The target is an RNA polymerase alpha subunit C-terminal domain-containing protein from Cytophagales.

Target sequence: MKKLPPGDPLILYIPVDELPIIEELSAFMRQMEFKNLKEMLEFSAPDLLKTKGFGYRCLQSLLSLLDDHGCIELLRERDNF

Starting minibinder sequence: MTEEERRRRRAEIGLEFYLRRARRLGPEKRHALTRAFNRFLDEYLETGPPDATEEEIEEALEGYIDW

Backbone model:
Amino acid sequence: MKKLPPGDPLILYIPVDELPIIEELSAFMRQMEFKNLKEMLEFSAPDLLKTKGFGYRCLQSLLSLLDDHGCIELLRERDNF
Amino acid sequence: MTEEERRRRRAEIGLEFYLRRARRLGPEKRHALTRAFNRFLDEYLETGPPDATEEEIEEALEGYIDW
Repeated sequence: MKKLPPGDPLILYIPVDELPIIEELSAFMRQMEFKNLKEMLEFSAPDLLKTKGFGYRCLQSLLSLLDDHGCIELLRERDNF
Repeated sequence: MTEEERRRRRAEIGLEFYLRRARRLGPEKRHALTRAFNRFLDEYLETGPPDATEEEIEEALEGYIDW
């Protein structure tokens, strides 16, 4: 059961073009056809780091964004084990 | 192991430590930890010892924290 709780933070639904993130991260999201953070964050942090085009600058931009919005828990370190 | 594999290992250990701690901190301390992890990524990944243990890597990340 991987469903986020009701009342998801609004940041999850902001379109890529409107997110305050670095160009490298927005390019990655468009390459993967993620419409918003909700789709991207279905993957754990290790899974994202293994994906071509998602580097450490992307990770830094993502962490800064989530930290600024108090939503760091949305980034998973690994699935349930 | 290759240098790239060592850098990835250091990053993954640091990230796991960061995420475990960040969830339990208030905003001011969480911001400090986030800044520390960003510096860790910028500096330690390139300069860290090739044979560092998981514990040593976590201690290195803690060294970047400016409480």

All structures and effects described here are computed predictions, not measurements.

The first candidate carries p.Tyr18Lys in the binder's first helix and is predicted to be strongly deleterious. Tyr18 rests against target Leu63 and Ile72, whereas the lysine version cannot be placed on the target with confidence. Burying a charge against these hydrophobic residues is probably costly. The starting design remains the parent sequence, the best so far, on which each new candidate is built.

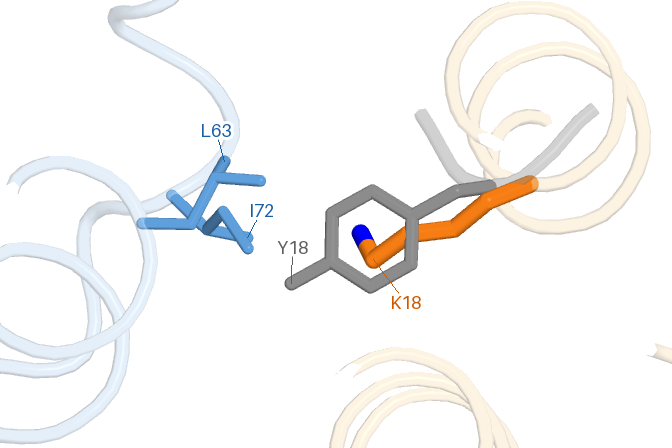
The site of p.Tyr18Lys, with the old side chain in gray, the new one in orange, and target Leu63 and Ile72 in blue. Dashes in these pictures mark polar contacts in a single prediction; the text follows the consensus of the predictions, so the two can differ.

In the second helix, p.Thr34Arg is predicted to be deleterious. Thr34 hydrogen-bonds to target Asp67. Arginine instead hydrogen-bonds to target Ser64 and forms salt bridges with Asp67 and Asp68, but binder His31 loses its own bond to Asp67. The long side chain may disturb its neighbours more than the new charge pairs can repay.

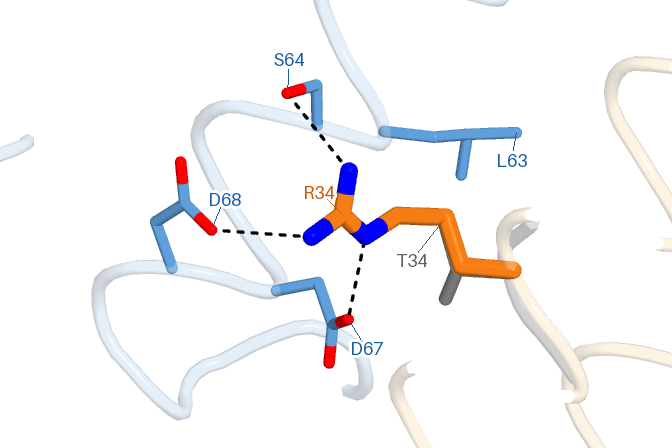
The p.Thr34Arg substitution beside target Ser64, Asp67 and Asp68.

The substitution p.Ala11Leu is predicted to be neutral. Alanine touches target Tyr56, while leucine reaches target Leu49, and binder Leu15 loses contact with target Ala45. One hydrophobic contact seems to be traded for another, and the parent sequence stays.

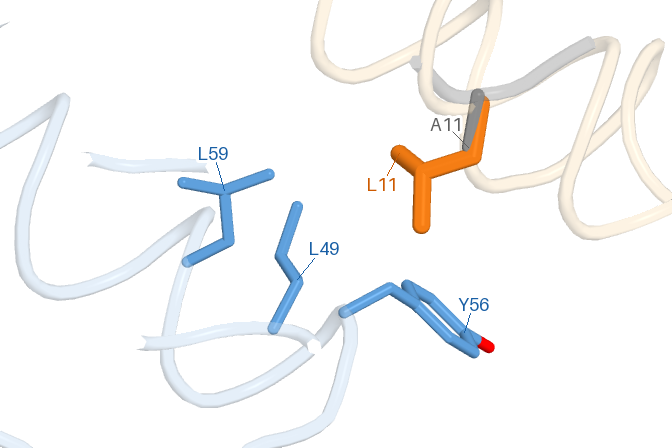
The p.Ala11Leu substitution among target Leu49, Tyr56 and Leu59.

A neutral effect is predicted for p.Arg30Val. Arg30 forms a salt bridge and a hydrogen bond with target Asp67 and touches Ile72, whereas valine only grazes Asp67. Exposed salt bridges compete with water, which may explain why this one is dispensable.

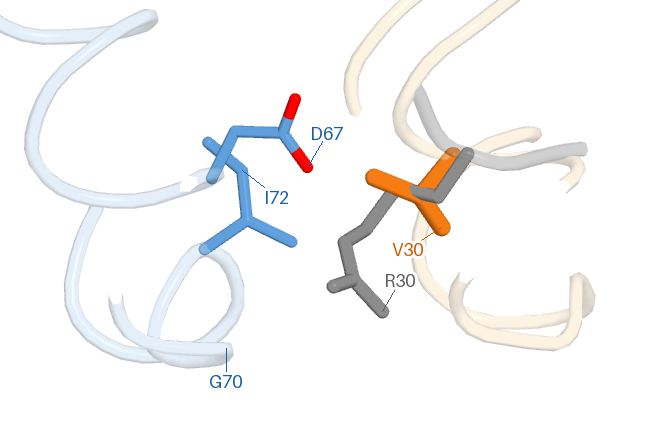
The p.Arg30Val substitution near target Asp67 and Ile72.

The pair p.Ala11Gly/p.Ala22Ser is predicted to be deleterious. These first-helix alanines sit against target Tyr56 and Ile72, respectively, and their replacements keep little of that contact. Glycine tends to loosen a helix and serine brings polarity to a hydrophobic spot, so either could be responsible.

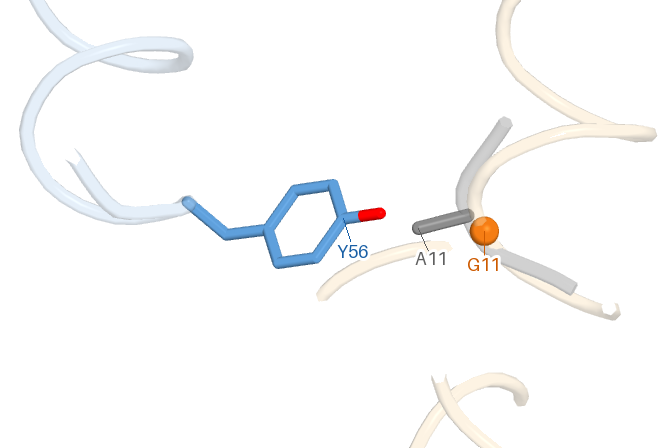
The p.Ala11Gly substitution next to target Tyr56.

Next comes p.Leu15Val, which is predicted to be beneficial. Valine keeps leucine's contacts with target Ala45 and Leu59. Nearby, binder Arg8 gains a backbone hydrogen bond with target Tyr56, and binder Glu12 gains contact with target Pro46 and a salt bridge to Lys50. The shorter side chain may let the first helix settle more snugly. This candidate becomes the parent sequence.

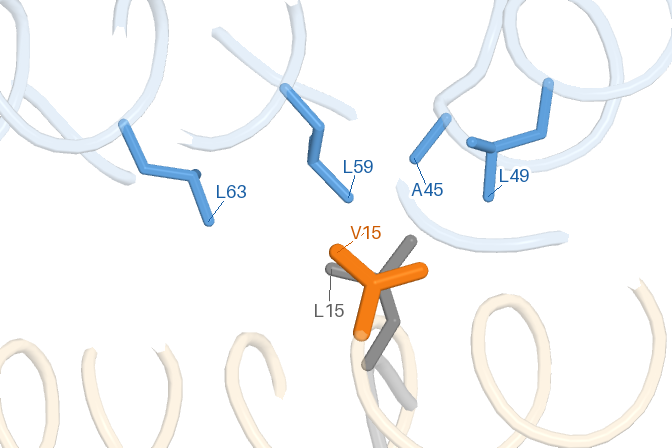
The p.Leu15Val substitution facing target Ala45, Leu49, Leu59 and Leu63.

For p.Ala11Gly/p.Glu16Arg, the prediction is strongly deleterious. Glycine again scarcely reaches target Tyr56. Binder Glu16 lies against target Pro46, Glu77 and Arg78 and hydrogen-bonds to the Arg78 backbone, while arginine retains only the Glu77 contact. The new interactions of binder Arg8 and Glu12 also vanish. Removing the like-charge pairing with Glu77 is evidently not enough here, though the two substitutions cannot be judged separately.

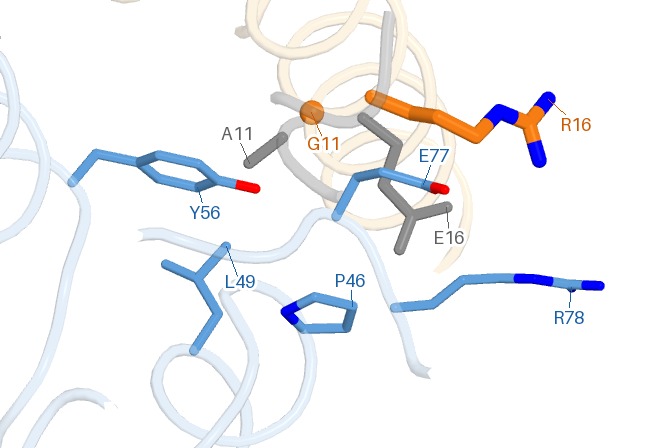
The p.Ala11Gly/p.Glu16Arg pair with target Pro46, Tyr56, Glu77 and Arg78.

Back in the second helix, p.Leu41Ile is predicted to be beneficial. Leucine touches target Leu59 and Gln60, isoleucine touches only Gln60, and binder Glu12 loses its salt bridge to target Lys50. These contacts do not account for the gain. Ile41 joins Val15 in the parent sequence.

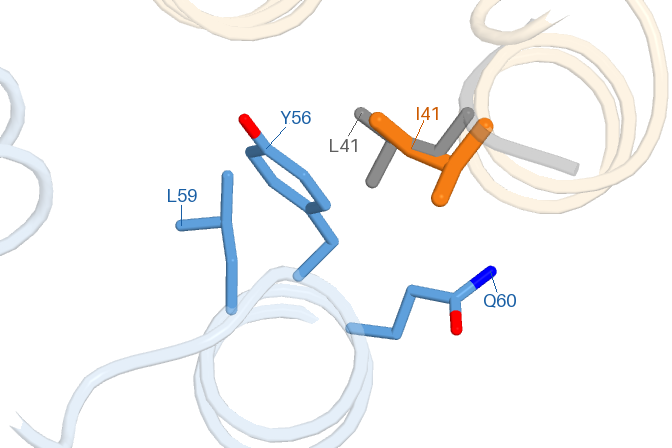
The p.Leu41Ile substitution near target Leu59 and Gln60.

The combination p.Glu12Ile/p.Glu16Arg is predicted to be beneficial. Glu12 touches target Leu49 and pairs with Arg78, whereas isoleucine lies across Pro46, Leu49 and Lys50. Arg16 turns the like-charge encounter with target Glu77 into a salt bridge and hydrogen-bonds to its backbone, although it now sits near the positive target Arg78. Broader nonpolar contact and better charge matching could both contribute. The contrast with the earlier Arg16 candidate suggests that the surrounding residues matter. Both substitutions enter the parent sequence.

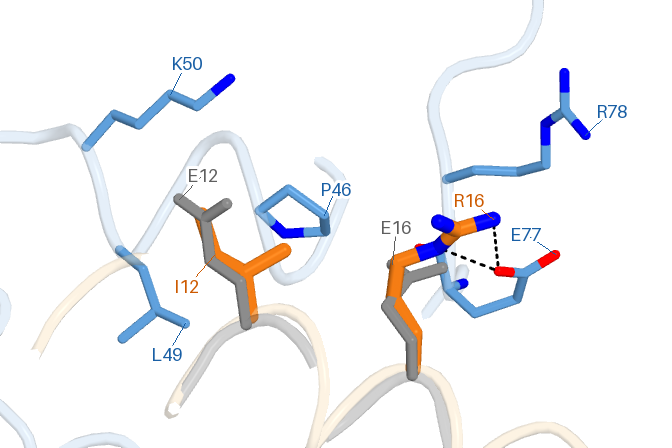
The p.Glu12Ile/p.Glu16Arg pair with target Pro46, Leu49, Lys50, Glu77 and Arg78.

A strongly deleterious effect is predicted for p.Ala22Lys/p.His31Ser. Lysine gives up alanine's contact with target Ile72 for a salt bridge to Asp67, while serine loses histidine's hydrogen bond to Asp67 and makes no lasting contact. Binder Tyr18 also comes away from target Ile72. The new salt bridge apparently cannot offset these losses, which may stem from either substitution.

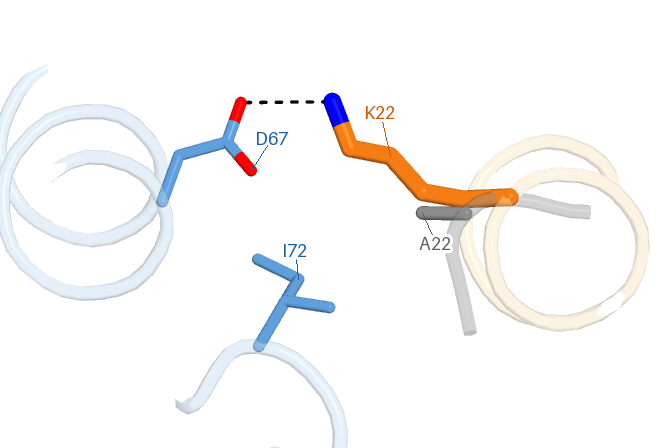
The p.Ala22Lys substitution near target Asp67 and Ile72.

Near the binder's N-terminus, p.Glu4Met is predicted to be neutral. Both glutamate and methionine only brush target Tyr56, so this position probably lies too far out for its chemistry to matter.

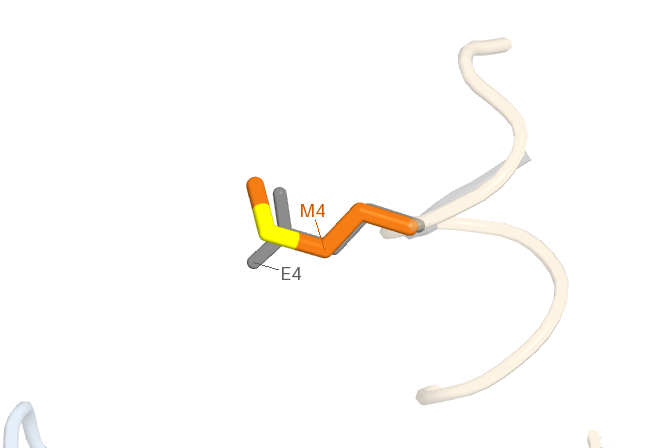
The p.Glu4Met substitution, with no target residue close enough to be drawn.

With p.Asn38Ser, the predicted effect is neutral. Serine loses asparagine's packing against target Gln60 but preserves the backbone hydrogen bond with it. The larger side chain seems to add little, and the parent sequence is unchanged.

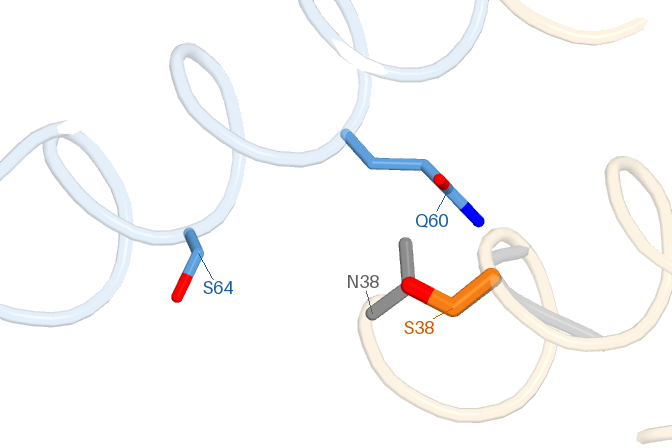
The p.Asn38Ser substitution beside target Gln60 and Ser64.

The candidate p.Leu19Lys/p.Arg20Tyr is predicted to be strongly deleterious. In the parent sequence, Leu19 nestles against target Ile72, Leu75 and Glu77, and Arg20 forms a salt bridge with Glu77. The candidate has no reliable modelled placement. It both puts a charge into a largely hydrophobic site and removes a charge pair, and either could explain the loss.

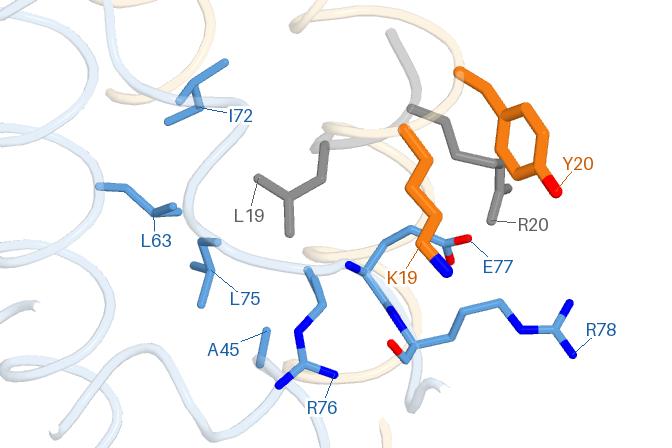
The p.Leu19Lys/p.Arg20Tyr variant laid onto the pose of the parent sequence, near target Ile72, Leu75 and Glu77.

On its own, p.Ala22Gly is predicted to be neutral. Alanine's contact with target Ile72 mostly disappears, so its methyl group appears to contribute little. This hints that the earlier p.Ala11Gly/p.Ala22Ser candidate suffered from something besides losing that contact.

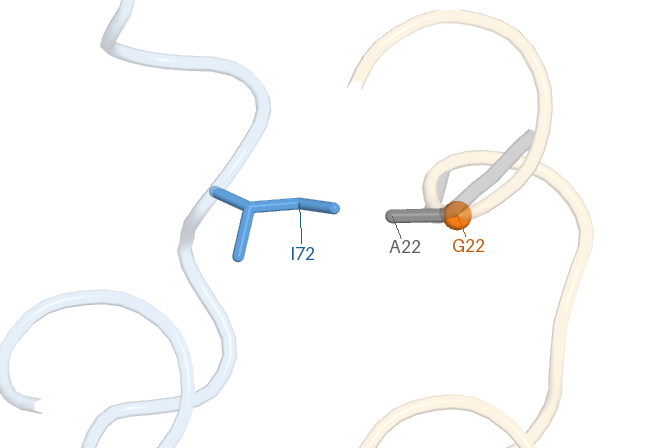
The p.Ala22Gly substitution next to target Ile72.

The prediction for p.Tyr18Leu is neutral. Leucine keeps tyrosine's contact with target Leu63 but not with Ile72. Binder Leu19 and Ala22 also leave Ile72, while binder Arg30 gains a salt bridge to target Glu73. Taken with the lysine result, this suggests that position 18 needs hydrophobic character more than an aromatic ring. The parent sequence keeps Tyr18.

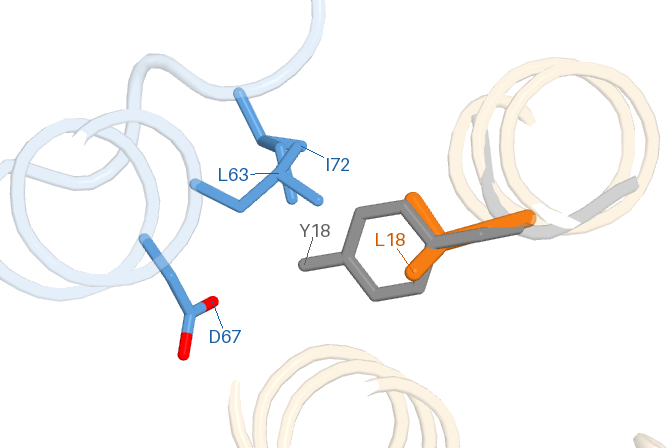
The p.Tyr18Leu substitution facing target Leu63 and Ile72.

The substitution p.Arg30Ile is predicted to be neutral. Arginine's salt bridge and hydrogen bond to target Asp67 give way to faint contact with Asp67 and Ile72. As with valine, the binder seems able to do without a charge here.

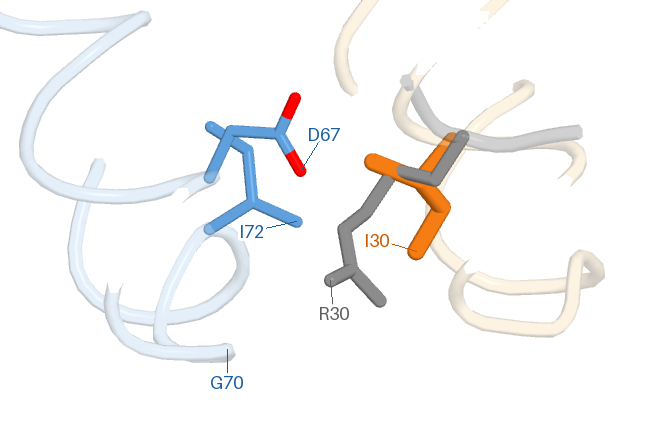
The p.Arg30Ile substitution near target Asp67 and Ile72.

One helical turn along, p.Thr34Tyr is predicted to be deleterious. Tyrosine lies against target Leu63 and Ser64 in place of threonine's hydrogen bond to Asp67, and binder Arg30 loses its bond to the Asp67 backbone. Two large and chemically different replacements have now fared poorly, suggesting that a compact side chain fits best.

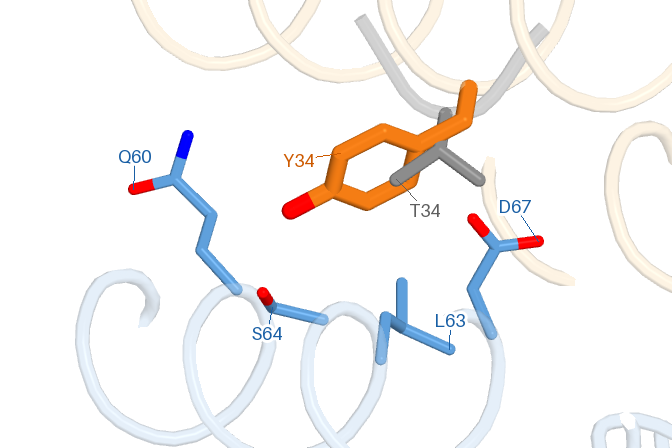
The p.Thr34Tyr substitution among target Leu63, Ser64 and Asp67.

Together, p.Ala11Gly/p.Asp51Asn are predicted to be deleterious. Binder position 51 lies in a loop and makes no lasting target contact with either side chain. Glycine gives up most of alanine's contact with target Tyr56, binder Arg8 loses its interactions with target Lys50 and Tyr56, and binder Ile12 leaves target Leu49. Gly11 is the likelier cause, since every candidate carrying it falls behind, but it is never tested alone.

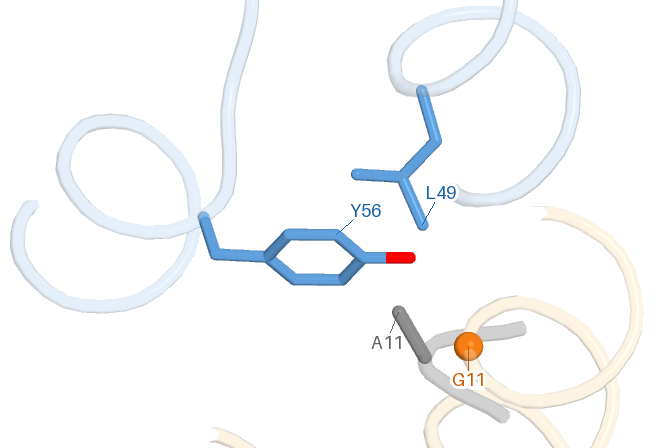
The p.Ala11Gly substitution near target Leu49 and Tyr56.

For p.His31Arg, a deleterious effect is predicted. Histidine touches and hydrogen-bonds to target Asp67, whereas arginine, despite its complementary charge, finds no stable partner. Binder Arg30 and Thr34 lose their hydrogen bonds to Asp67 as well, so His31 may help hold this polar cluster together.

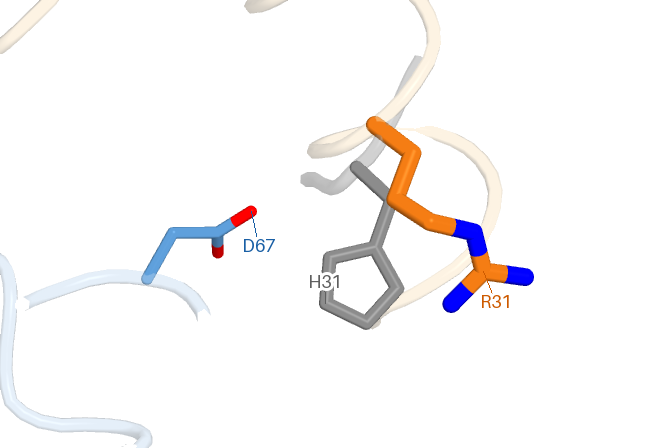
The p.His31Arg substitution beside target Asp67.

The best design is the last parent sequence, which carries p.Glu12Ile/p.Leu15Val/p.Glu16Arg/p.Leu41Ile. It is predicted to be much better than the starting design, and its interface is modelled with confidence.

Final sequence: MTEEERRRRRAIIGVRFYLRRARRLGPEKRHALTRAFNRFIDEYLETGPPDATEEEIEEALEGYIDW

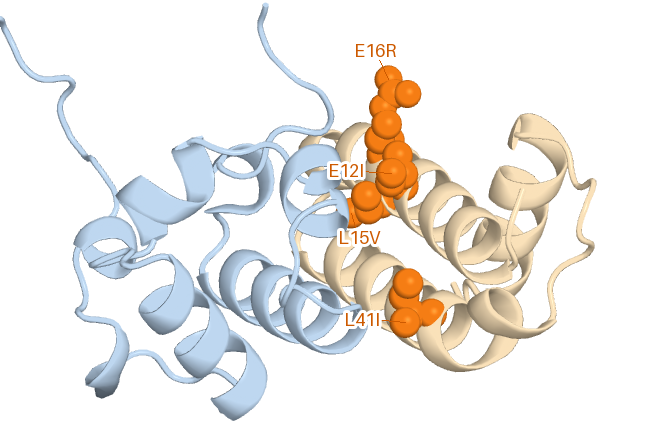
The final complex, with the target in pale blue, the binder in pale orange, and side chains that differ from the start as orange spheres.

Against this target, the predictions favor a hydrophobic face on the binder's first helix. That means valine over leucine at position 15 against target Ala45 and Leu59, and tyrosine or leucine at 18 against target Leu63. Position 11, near target Tyr56 and Leu49, accepts alanine or leucine. Ile12 and Arg16 are favored as a pair, the first covering target Pro46, Leu49 and Lys50 and the second pairing with target Glu77. Leu19 and Arg20, which continue this face toward target Ile72, Leu75 and Glu77, are best kept.

On the second helix, the predictions favor His31 and a compact Thr34 hydrogen-bonding to target Asp67, with isoleucine at 41 beside target Gln60. Binder positions 4, 30 and 38 tolerate the replacements tried, and 22 tolerates glycine. The predictions argue against lysine at 18, bulky residues at 34 and arginine at 31, and, on evidence from paired substitutions only, against glycine at 11 and lysine at 19 or 22. A new salt bridge is a poor guide to predicted binding when it disrupts the contacts around it.